# Mutating a minibinder against a Diadema ribonuclease P subunit

The target is the ribonuclease P protein subunit p14-like from Diadema, or possibly one domain of it. All structures and outcomes here come from computation, and none has been checked at the bench.

Target sequence: MVVVLMMDKNPKYDEESSWRRKGNTEYMYMDISLEFEGTPPEIEDAVFKYILTLALRQLHGDIGAAMTLDLLRYQPDDLRAILRFHHSGLVKLWSALTMYGYYNDRRCVFIVHKVSPHLSSLAVDSRQGVLELLSGCG

Starting design: QSKFFRRRLQNMEKLFEEFDSDDGDPAMIDSIIEVFREAIDVPSKDPEIFKIALTALREFAKEGGKDEALEKFEEMIEEFKNQ

This is the structural model for those sequences.
């Protein structure tokens, strides 16, 4: 229900994706990045996922942090990721990312770029940079 | 300091816009309240960032005319001050 009311209300894309949204109501997708004060550190995908877990534990404690996160896409140069999670965890995740402030004593902040019940909506919004890199036809 | 503060406010504003839309789900508002109420007693959280987030939610609820949510966030702010 919350999923139906969210980010895909853009008229340009709602018409094309409405029928697909009905078929995928269990999961939500989030496009995020992690920004550091100063020169960003190098963070591999396993470490990035670990940081997400730290953020959840910091706000919710060990018991409240129990949710499954899938890291579907990770661009280490930009510290940018696409996450998949059960829609019931949306507020829990969003709040934890928003309040996470330090990693290894380095000040940082997560940025939530977009949330959607459809992965294709996120790919469309970022496709120009990512598709050009992945195409290899240049 | 102000760059990261602005980023967090932007995240909070987006979350608030999701529950304040014309098709907003009252269950999402309740979920926000429940998450923050449960977190108030978690000792690992950053108290200054938590205070900023509660203050932002209070202001967004006030601007959106969400009187019940506004009351809940004000209660949480007062409870947090007394810790």
């Amino acid at each position: 229900m919350v999923v139906v009311l969210m980010m895909d209300k853009n008229p340009k894309y709602d018409e094309e994706s409405s029928w697909r949204r009905k078929g995928n109501t269990e999961y939500m997708y989030m496009d995020i990045s992690l920004e550091f004060e100063g020169t960003p550190p190098e963070i591999e995908d396993a470490v990035f996922k670990y940081i997400l877990t730290l953020a959840l534990r910091q706000l919710h404690g060990d018991i409240g942090a129990a949710m499954t996160l899938d890291l579907l896409r990770y661009q280490p140069d930009d510290l940018r990721a696409i996450l998949r999670f059960h829609h019931s965890g949306l507020v829990k995740l969003w709040s934890a990312l928003t309040m996470y402030g330090y990693y290894n004593d380095r000040r940082c902040v997560f940025i939530v770029h977009k949330v959607s019940p459809h992965l294709s909506s996120l790919a469309v919004d970022s496709r120009q940079g990512v598709l050009e890199l992945l195409s290899g036809c240049g | 300091q102000s760059k990261f503060f602005r980023r967090r406010l932007q995240n909070m504003e987006k979350l608030f816009e999701e529950f304040d839309s014309d098709d907003g789900d009252p269950a999402m508002i309740d979920s926000i309240i429940e998450v923050f109420r449960e977190a108030i007693d978690v000792p690992s959280k950053d108290p200054e960032i938590f205070k900023i987030a509660l203050t932002a939610l209070r202001e967004f609820a006030k601007e959106g005319g969400k009187d019940e949510a506004l009351e809940k966030f004000e209660e949480m702010i007062e409870e947090f001050k007394n810790q």

The 83-residue binder lays its first helix along the target's strands and against target Trp94 and Thr98, with binder Arg8 and Asn11 hydrogen bonding to the target backbone. Its second and third helices cover target Leu59, Val91 and Met99, while the loop between them meets target Arg57 through His60.

All mutations are in the binder. Each design is built from and compared with the parent sequence, the best so far, and its mutations are carried forward only if it does better.

## Design 1

Arginine 7 to aspartate, aspartate 23 to alanine and aspartate 25 to asparagine are together predicted to destabilize the complex. In the first helix, binder Arg7 forms a salt bridge with target Glu35, whereas Asp7 puts two negative charges side by side. Repulsion is the likely cause, since neither loop position has a lasting target contact.

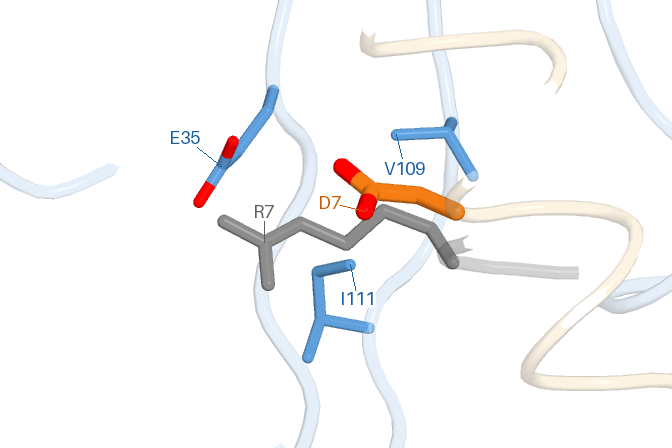
Arginine 7 to aspartate, with the old side chain gray, the new one orange, and target Glu35, Val109 and Ile111 blue. Each close-up shows one of several predicted models, with close polar atoms joined by dashes; a bond that most other predictions lack is treated as absent in the text.

## Design 2

With serine 31 to tyrosine, phenylalanine 36 to asparagine and isoleucine 49 to alanine, the design comes out far behind in the prediction. It cannot be placed reliably on the target. In the parent sequence, Ser31 touches target Val91, and Phe36 and Ile49 cover target Met99, so lost hydrophobic cover may contribute.

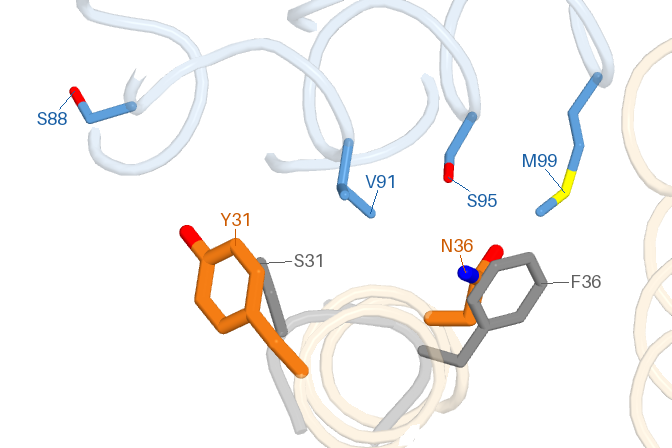
Serine 31 to tyrosine and phenylalanine 36 to asparagine, overlaid on the earlier pose near target Ser88, Val91, Ser95 and Met99.

## Design 3

Aspartate 25 to arginine, phenylalanine 36 to leucine and serine 44 to alanine are predicted to destabilize the complex greatly. The smaller binder Leu36 no longer reaches target Ser95 and Met99, and binder Ala44 gives up the serine's hydrogen bonds to target Arg57 and Gln58. Either loss could matter; binder position 25 stays off the interface.

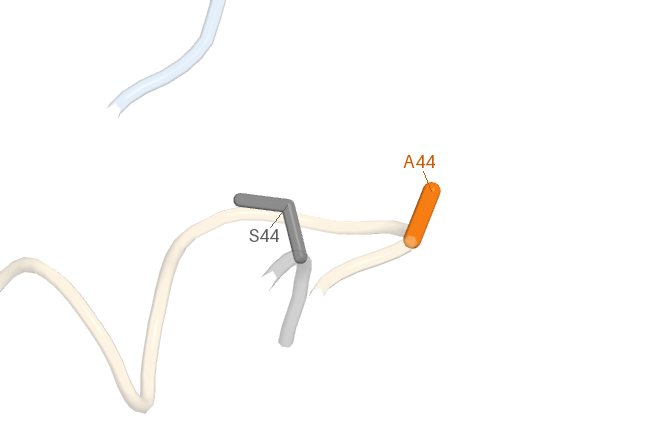
Serine 44 to alanine, with the old binder overlaid on the new pose and no target residue near enough to draw.

## Design 4

Phenylalanine 4 to tyrosine, aspartate 23 to tyrosine and lysine 45 to valine leave the design behind in the prediction. Binder Tyr4 adds a hydrogen bond to the backbone of target Glu37. However, binder Val45 trades a backbone hydrogen bond with target Gln58 for contact with target Met99, and neighbouring contacts loosen, which may outweigh the gain.

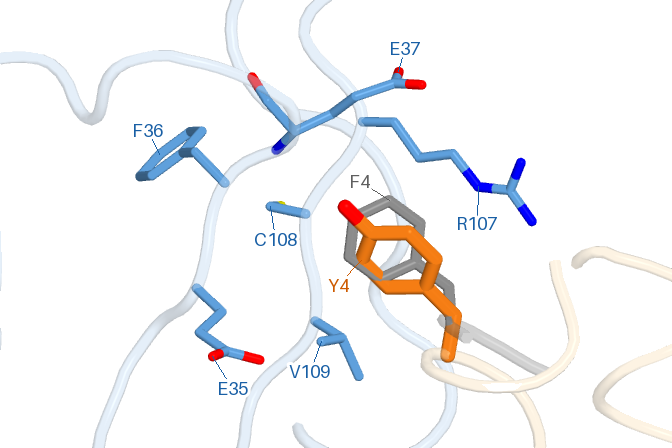
Phenylalanine 4 to tyrosine beside target Glu37, Arg107, Cys108 and Val109.

## Design 5

Combining leucine 15 to valine, alanine 39 to phenylalanine and serine 44 to alanine is predicted to destabilize the complex severely. No dependable arrangement emerges. A phenyl ring may crowd the spot where binder Ala39 meets target Leu59, but the design also shortens a side chain facing target Trp94 and removes a loop hydroxyl.

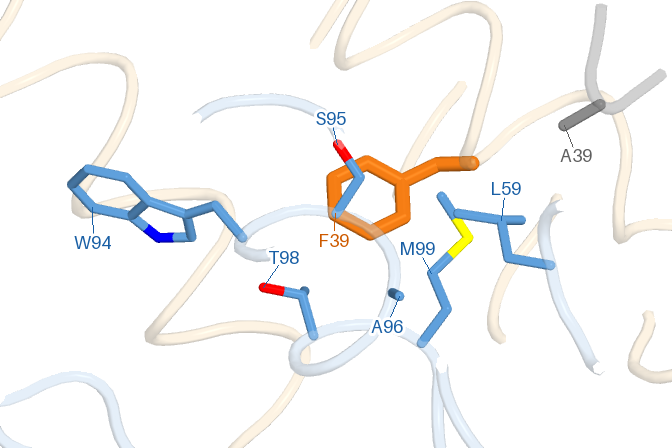
Alanine 39 to phenylalanine, superimposed on the earlier pose near target Leu59, Ser95 and Met99.

## Design 6

Arginine 7 to tyrosine, glutamate 18 to tryptophan and methionine 28 to tryptophan are together predicted to stabilize the complex. Where binder Glu18 touches only target Trp94, Trp18 also reaches target Met28, Leu90 and Val115. Binder Tyr7 gives up the salt bridge but stays against target Val109 and Ile111, and binder Trp28 makes no consistent contact here.

A broad indole covering a hydrophobic patch is the likeliest explanation, although it is not tested alone. All three mutations enter the parent sequence.

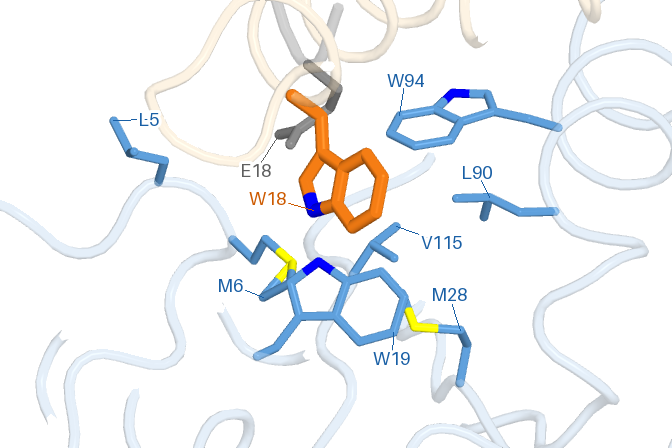
Glutamate 18 to tryptophan among target residues including Met28, Leu90, Trp94 and Val115.

## Design 7

The design with lysine 3 to histidine, leucine 15 to alanine and aspartate 22 to valine comes out behind in the prediction. Binder His3 loses the lysine's salt bridge to target Glu35. Binder Ala15 still touches target Trp94 but offers less nonpolar surface. Both changes may cost something, while binder position 22 remains out of contact.

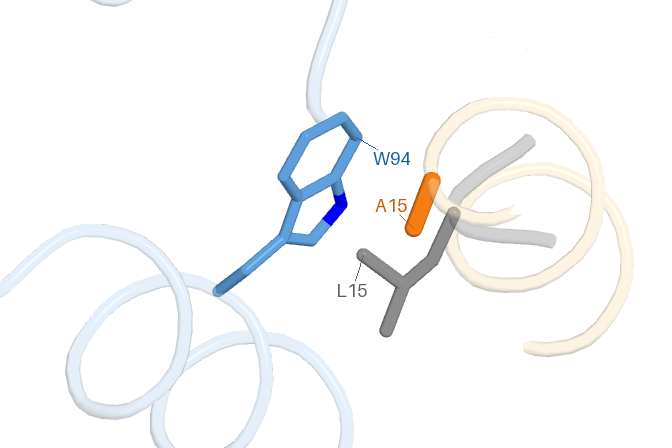
Leucine 15 to alanine next to target Trp94.

## Design 8

Phenylalanine 4 to tyrosine, arginine 8 to alanine and aspartate 23 to proline come out about level in the prediction, so the parent sequence stays. Binder Ala8 loses the arginine's hydrogen bonds to the backbone of target Thr98, Tyr100 and Cys108, and the binder shifts. A new hydrogen bond from binder Tyr4 to the backbone of target Glu37 may compensate.

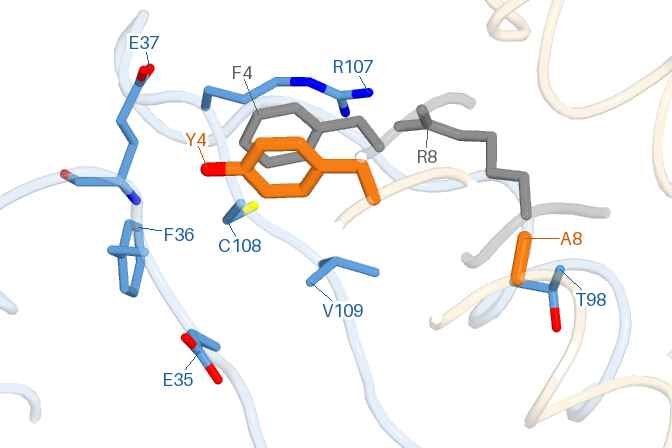
Phenylalanine 4 to tyrosine and arginine 8 to alanine, with target Glu37, Thr98, Cys108 and Val109.

## Design 9

Glutamine 1 to leucine, methionine 12 to tryptophan and leucine 15 to proline put the design far behind in the prediction. Binder Trp12 extends from target Thr98 to Ser95 and Met99, but binder Trp18 leaves target Trp94, and binder Val42 leaves target Leu59 and His60. Proline may distort the first helix, or the bulky tryptophan may wedge the surfaces apart.

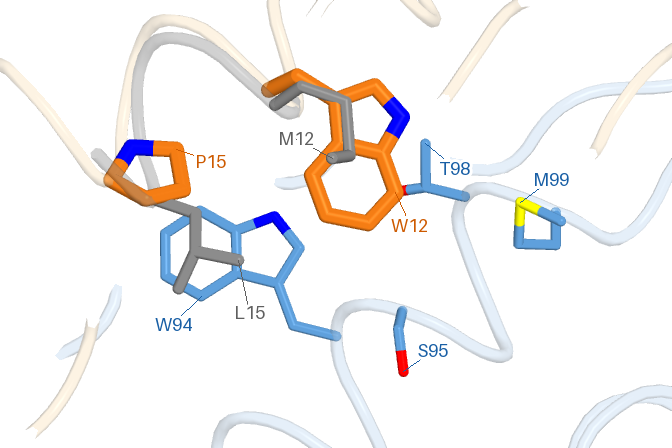
Methionine 12 to tryptophan and leucine 15 to proline near target Trp94, Ser95, Thr98 and Met99.

## Design 10

Together, arginine 8 to isoleucine, lysine 45 to glutamate and aspartate 46 to glutamate are predicted to destabilize the complex sharply. The binder's placement is uncertain. Isoleucine cannot make the side-chain hydrogen bonds of binder Arg8, but design 8 loses those too, so its branched shape or the loop's charge reversal may be involved.

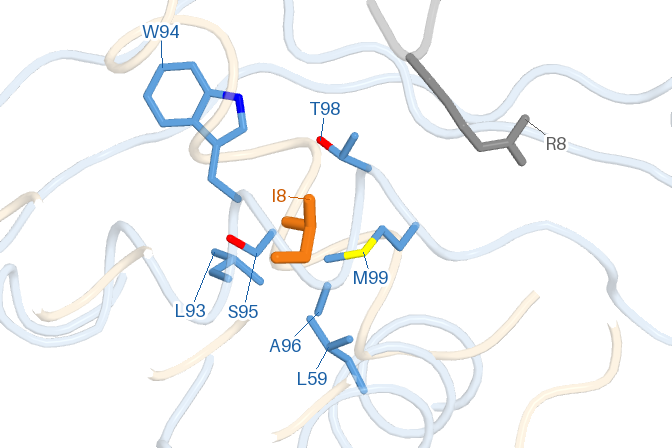
Arginine 8 to isoleucine, overlaid on the earlier pose with target residues including Trp94, Thr98 and Met99.

## Design 11

With phenylalanine 4 to valine, serine 21 to phenylalanine and aspartate 46 to leucine, the design falls far behind in the prediction. There is no trustworthy pose to inspect. Valine is probably too short to replace the binder Phe4 ring across target Phe36, Glu37 and Arg107 through Val109, though the loop mutations may contribute.

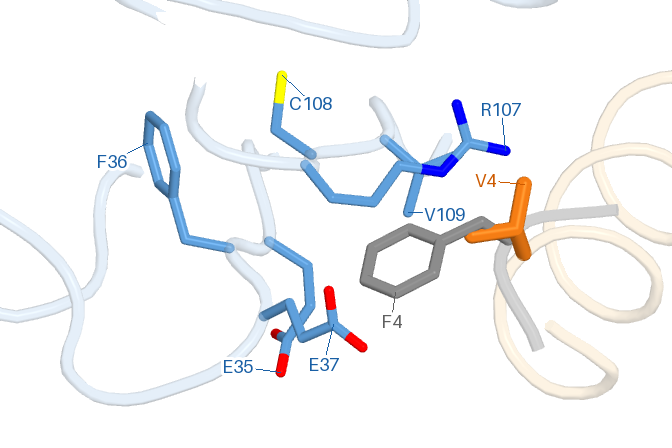
Phenylalanine 4 to valine with target Phe36, Glu37, Arg107 and Val109.

## Design 12

Phenylalanine 4 to tryptophan, leucine 15 to isoleucine and phenylalanine 50 to tyrosine are predicted to destabilize the complex substantially. Binder Trp4 and Ile15 keep their predecessors' contacts, but in the third helix Tyr50 comes away from target Leu59 and Met99. This suggests that a hydroxyl fits poorly at that nonpolar site.

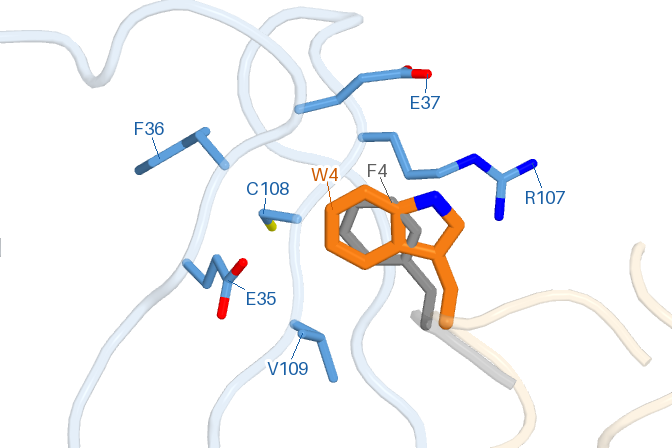
Phenylalanine 4 to tryptophan beside target Glu35 through Glu37 and Arg107 through Val109.

## Design 13

The combination of asparagine 11 to serine, serine 31 to tryptophan and valine 35 to isoleucine comes out far behind in the prediction. Binder Ser11 keeps a hydrogen bond to target Val112 but loses those to target Trp94, Thr98 and Phe110. Binder Trp31 and Ile35 find new contacts around target Val91, which apparently do not make up for that network and may bring crowding of their own.

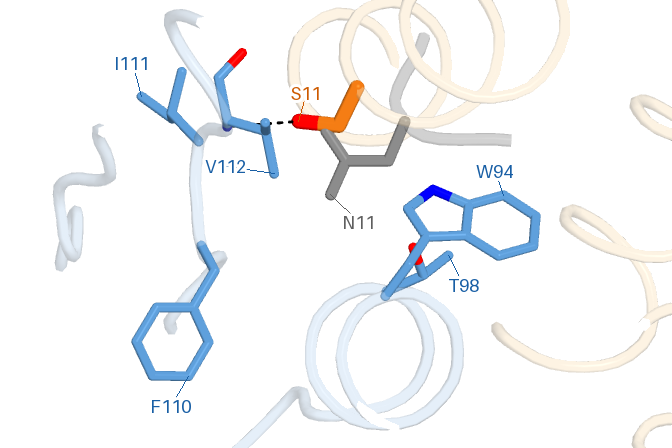
Asparagine 11 to serine with target Trp94, Thr98, Phe110, Ile111 and Val112.

## Design 14

Phenylalanine 4 to leucine, on its own, is predicted to destabilize the complex. Binder Leu4 still rests on target Arg107 through Val109 but misses target Phe36 and Glu37. An aromatic ring seems better able to span both stretches of the target chain.

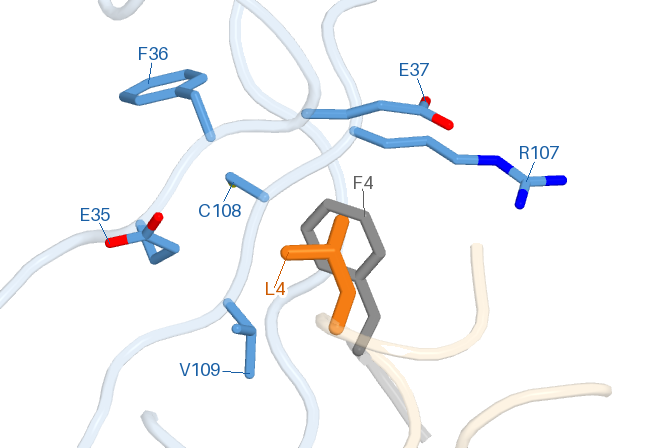
Phenylalanine 4 to leucine near target Phe36, Glu37 and Arg107 through Val109.

## Design 15

Glutamate 38 to asparagine leaves the prediction essentially unchanged and is not carried forward. Neither side chain at this second-helix position engages the target, which probably explains why removing the charge matters little.

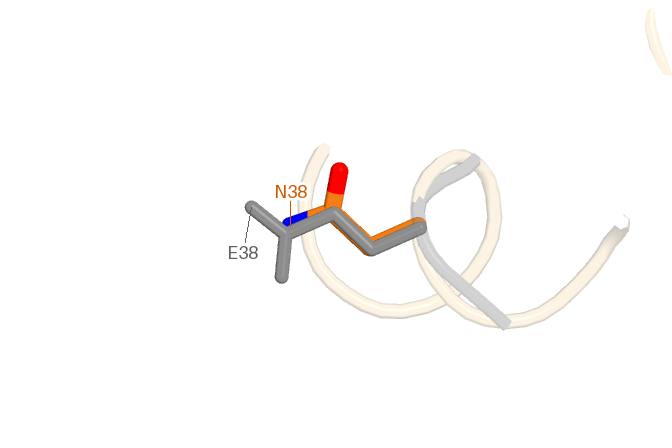
Glutamate 38 to asparagine, with no target residue close enough to show.

## Design 16

Valine 35 to serine alone puts the design far behind in the prediction. Binder Val35, in the second helix, sits against target Val91 and Lys92, whereas serine only grazes target His60 and Val91. Binder Ala53 also loses target Met99, suggesting that the nonpolar valine helps seat both the second and third helices.

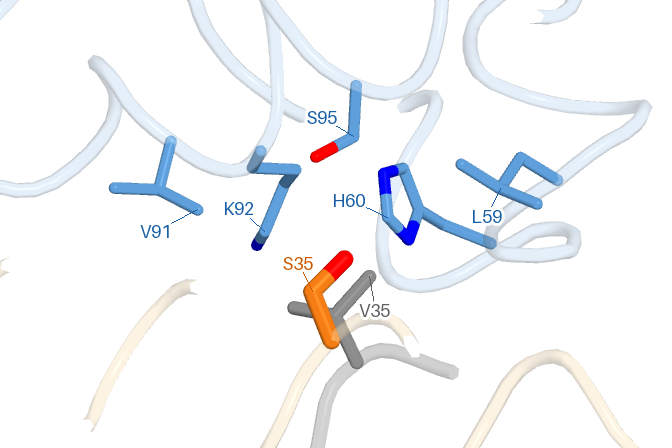
Valine 35 to serine among target Leu59, His60, Val91, Lys92 and Ser95.

## Design 17

Lysine 3 to alanine, methionine 12 to arginine and aspartate 46 to serine are predicted to destabilize the complex greatly. The binder finds no well-defined position. Possible causes include removing the salt bridge to target Glu35 and introducing a charge where binder Met12 lies against target Thr98.

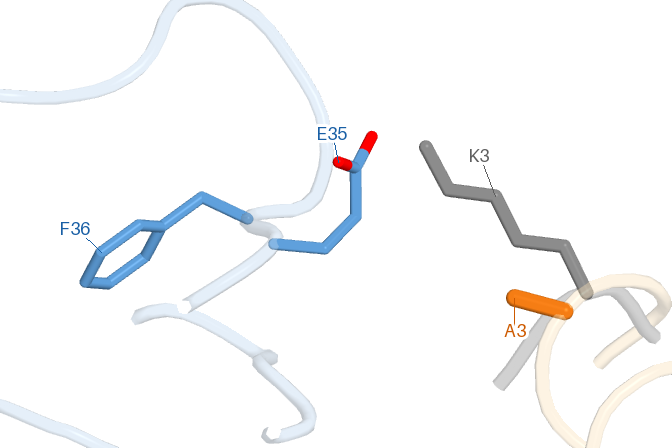
Lysine 3 to alanine, superimposed on the earlier pose beside target Glu35 and Phe36.

## Design 18

With serine 44 to lysine, the design comes out behind in the prediction. The serine's hydrogen bonds to target Arg57 and Gln58 disappear, as does the backbone bond from binder Lys45 to target Gln58. Binder Lys44 merely brushes target Leu59. A small hydroxyl side chain seems to hold this loop close, consistent with the contacts alanine loses in design 3.

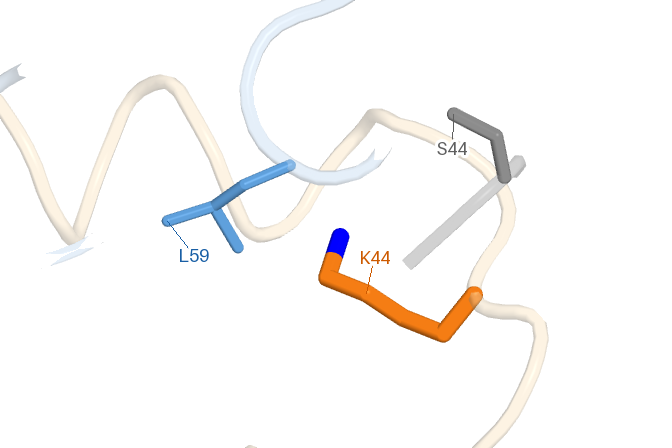
Serine 44 to lysine near target Leu59, with the old binder overlaid on the new pose.

## Design 19

Methionine 12 to leucine is predicted to stabilize the complex and joins the parent sequence. Both side chains rest on target Thr98, and binder Arg8 loses its hydrogen bond to target Cys108, so the contacts do not explain the gain. Leucine may offer similar nonpolar bulk with less flexibility.

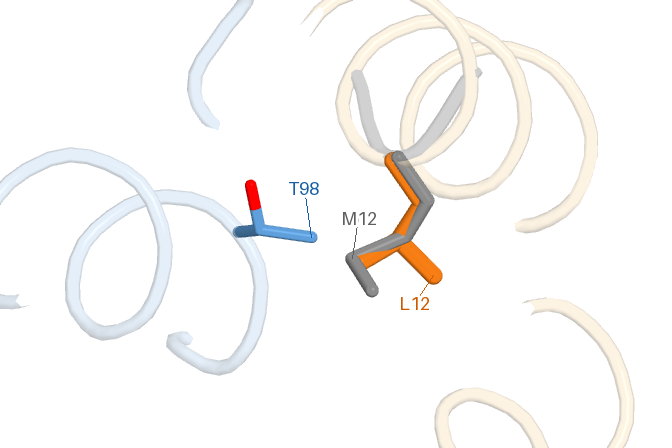
Methionine 12 to leucine against target Thr98.

## The resulting design

Design 19 is the best overall and comes out far ahead of the start in the prediction. It carries arginine 7 to tyrosine, methionine 12 to leucine, glutamate 18 to tryptophan and methionine 28 to tryptophan. Its interface is modelled with confidence, and binder Trp28 now lies against target Leu90 and Val91.

Final sequence: QSKFFRYRLQNLEKLFEWFDSDDGDPAWIDSIIEVFREAIDVPSKDPEIFKIALTALREFAKEGGKDEALEKFEEMIEEFKNQ

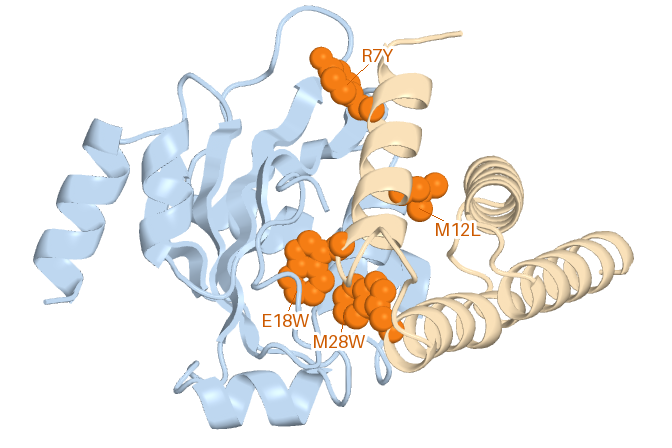
The whole final complex, with the target pale blue, the binder pale orange and side chains that differ from the start as orange spheres.

## What this target wants from a binder

Along the binder's first helix, the predictions favor phenylalanine at position 4 across the target's strands and leucine at 12 against target Thr98. They favor tryptophan at 18, on the hydrophobic patch around target Trp94, as part of a set with binder Tyr7 and Trp28. The hydrogen bonds of binder Asn11 and the salt bridge of binder Lys3 also look worth keeping, on the evidence of combined mutations. Binder Arg8 appears replaceable in at least one combination.

Elsewhere on the binder, the predictions favor nonpolar valine at 35 against target Val91 and small, hydrogen-bonding serine at 44. Less directly, they support hydrophobic side chains at 36, 49 and 50 around target Met99.

The clearest binder choices to avoid are leucine at 4, serine at 35 and lysine at 44, each predicted to destabilize the complex on its own. Combined mutations also cast suspicion on a negative charge at 7, proline within the first helix, great bulk or charge at 12, a large ring at 39, and polar groups facing target Leu59 and Met99.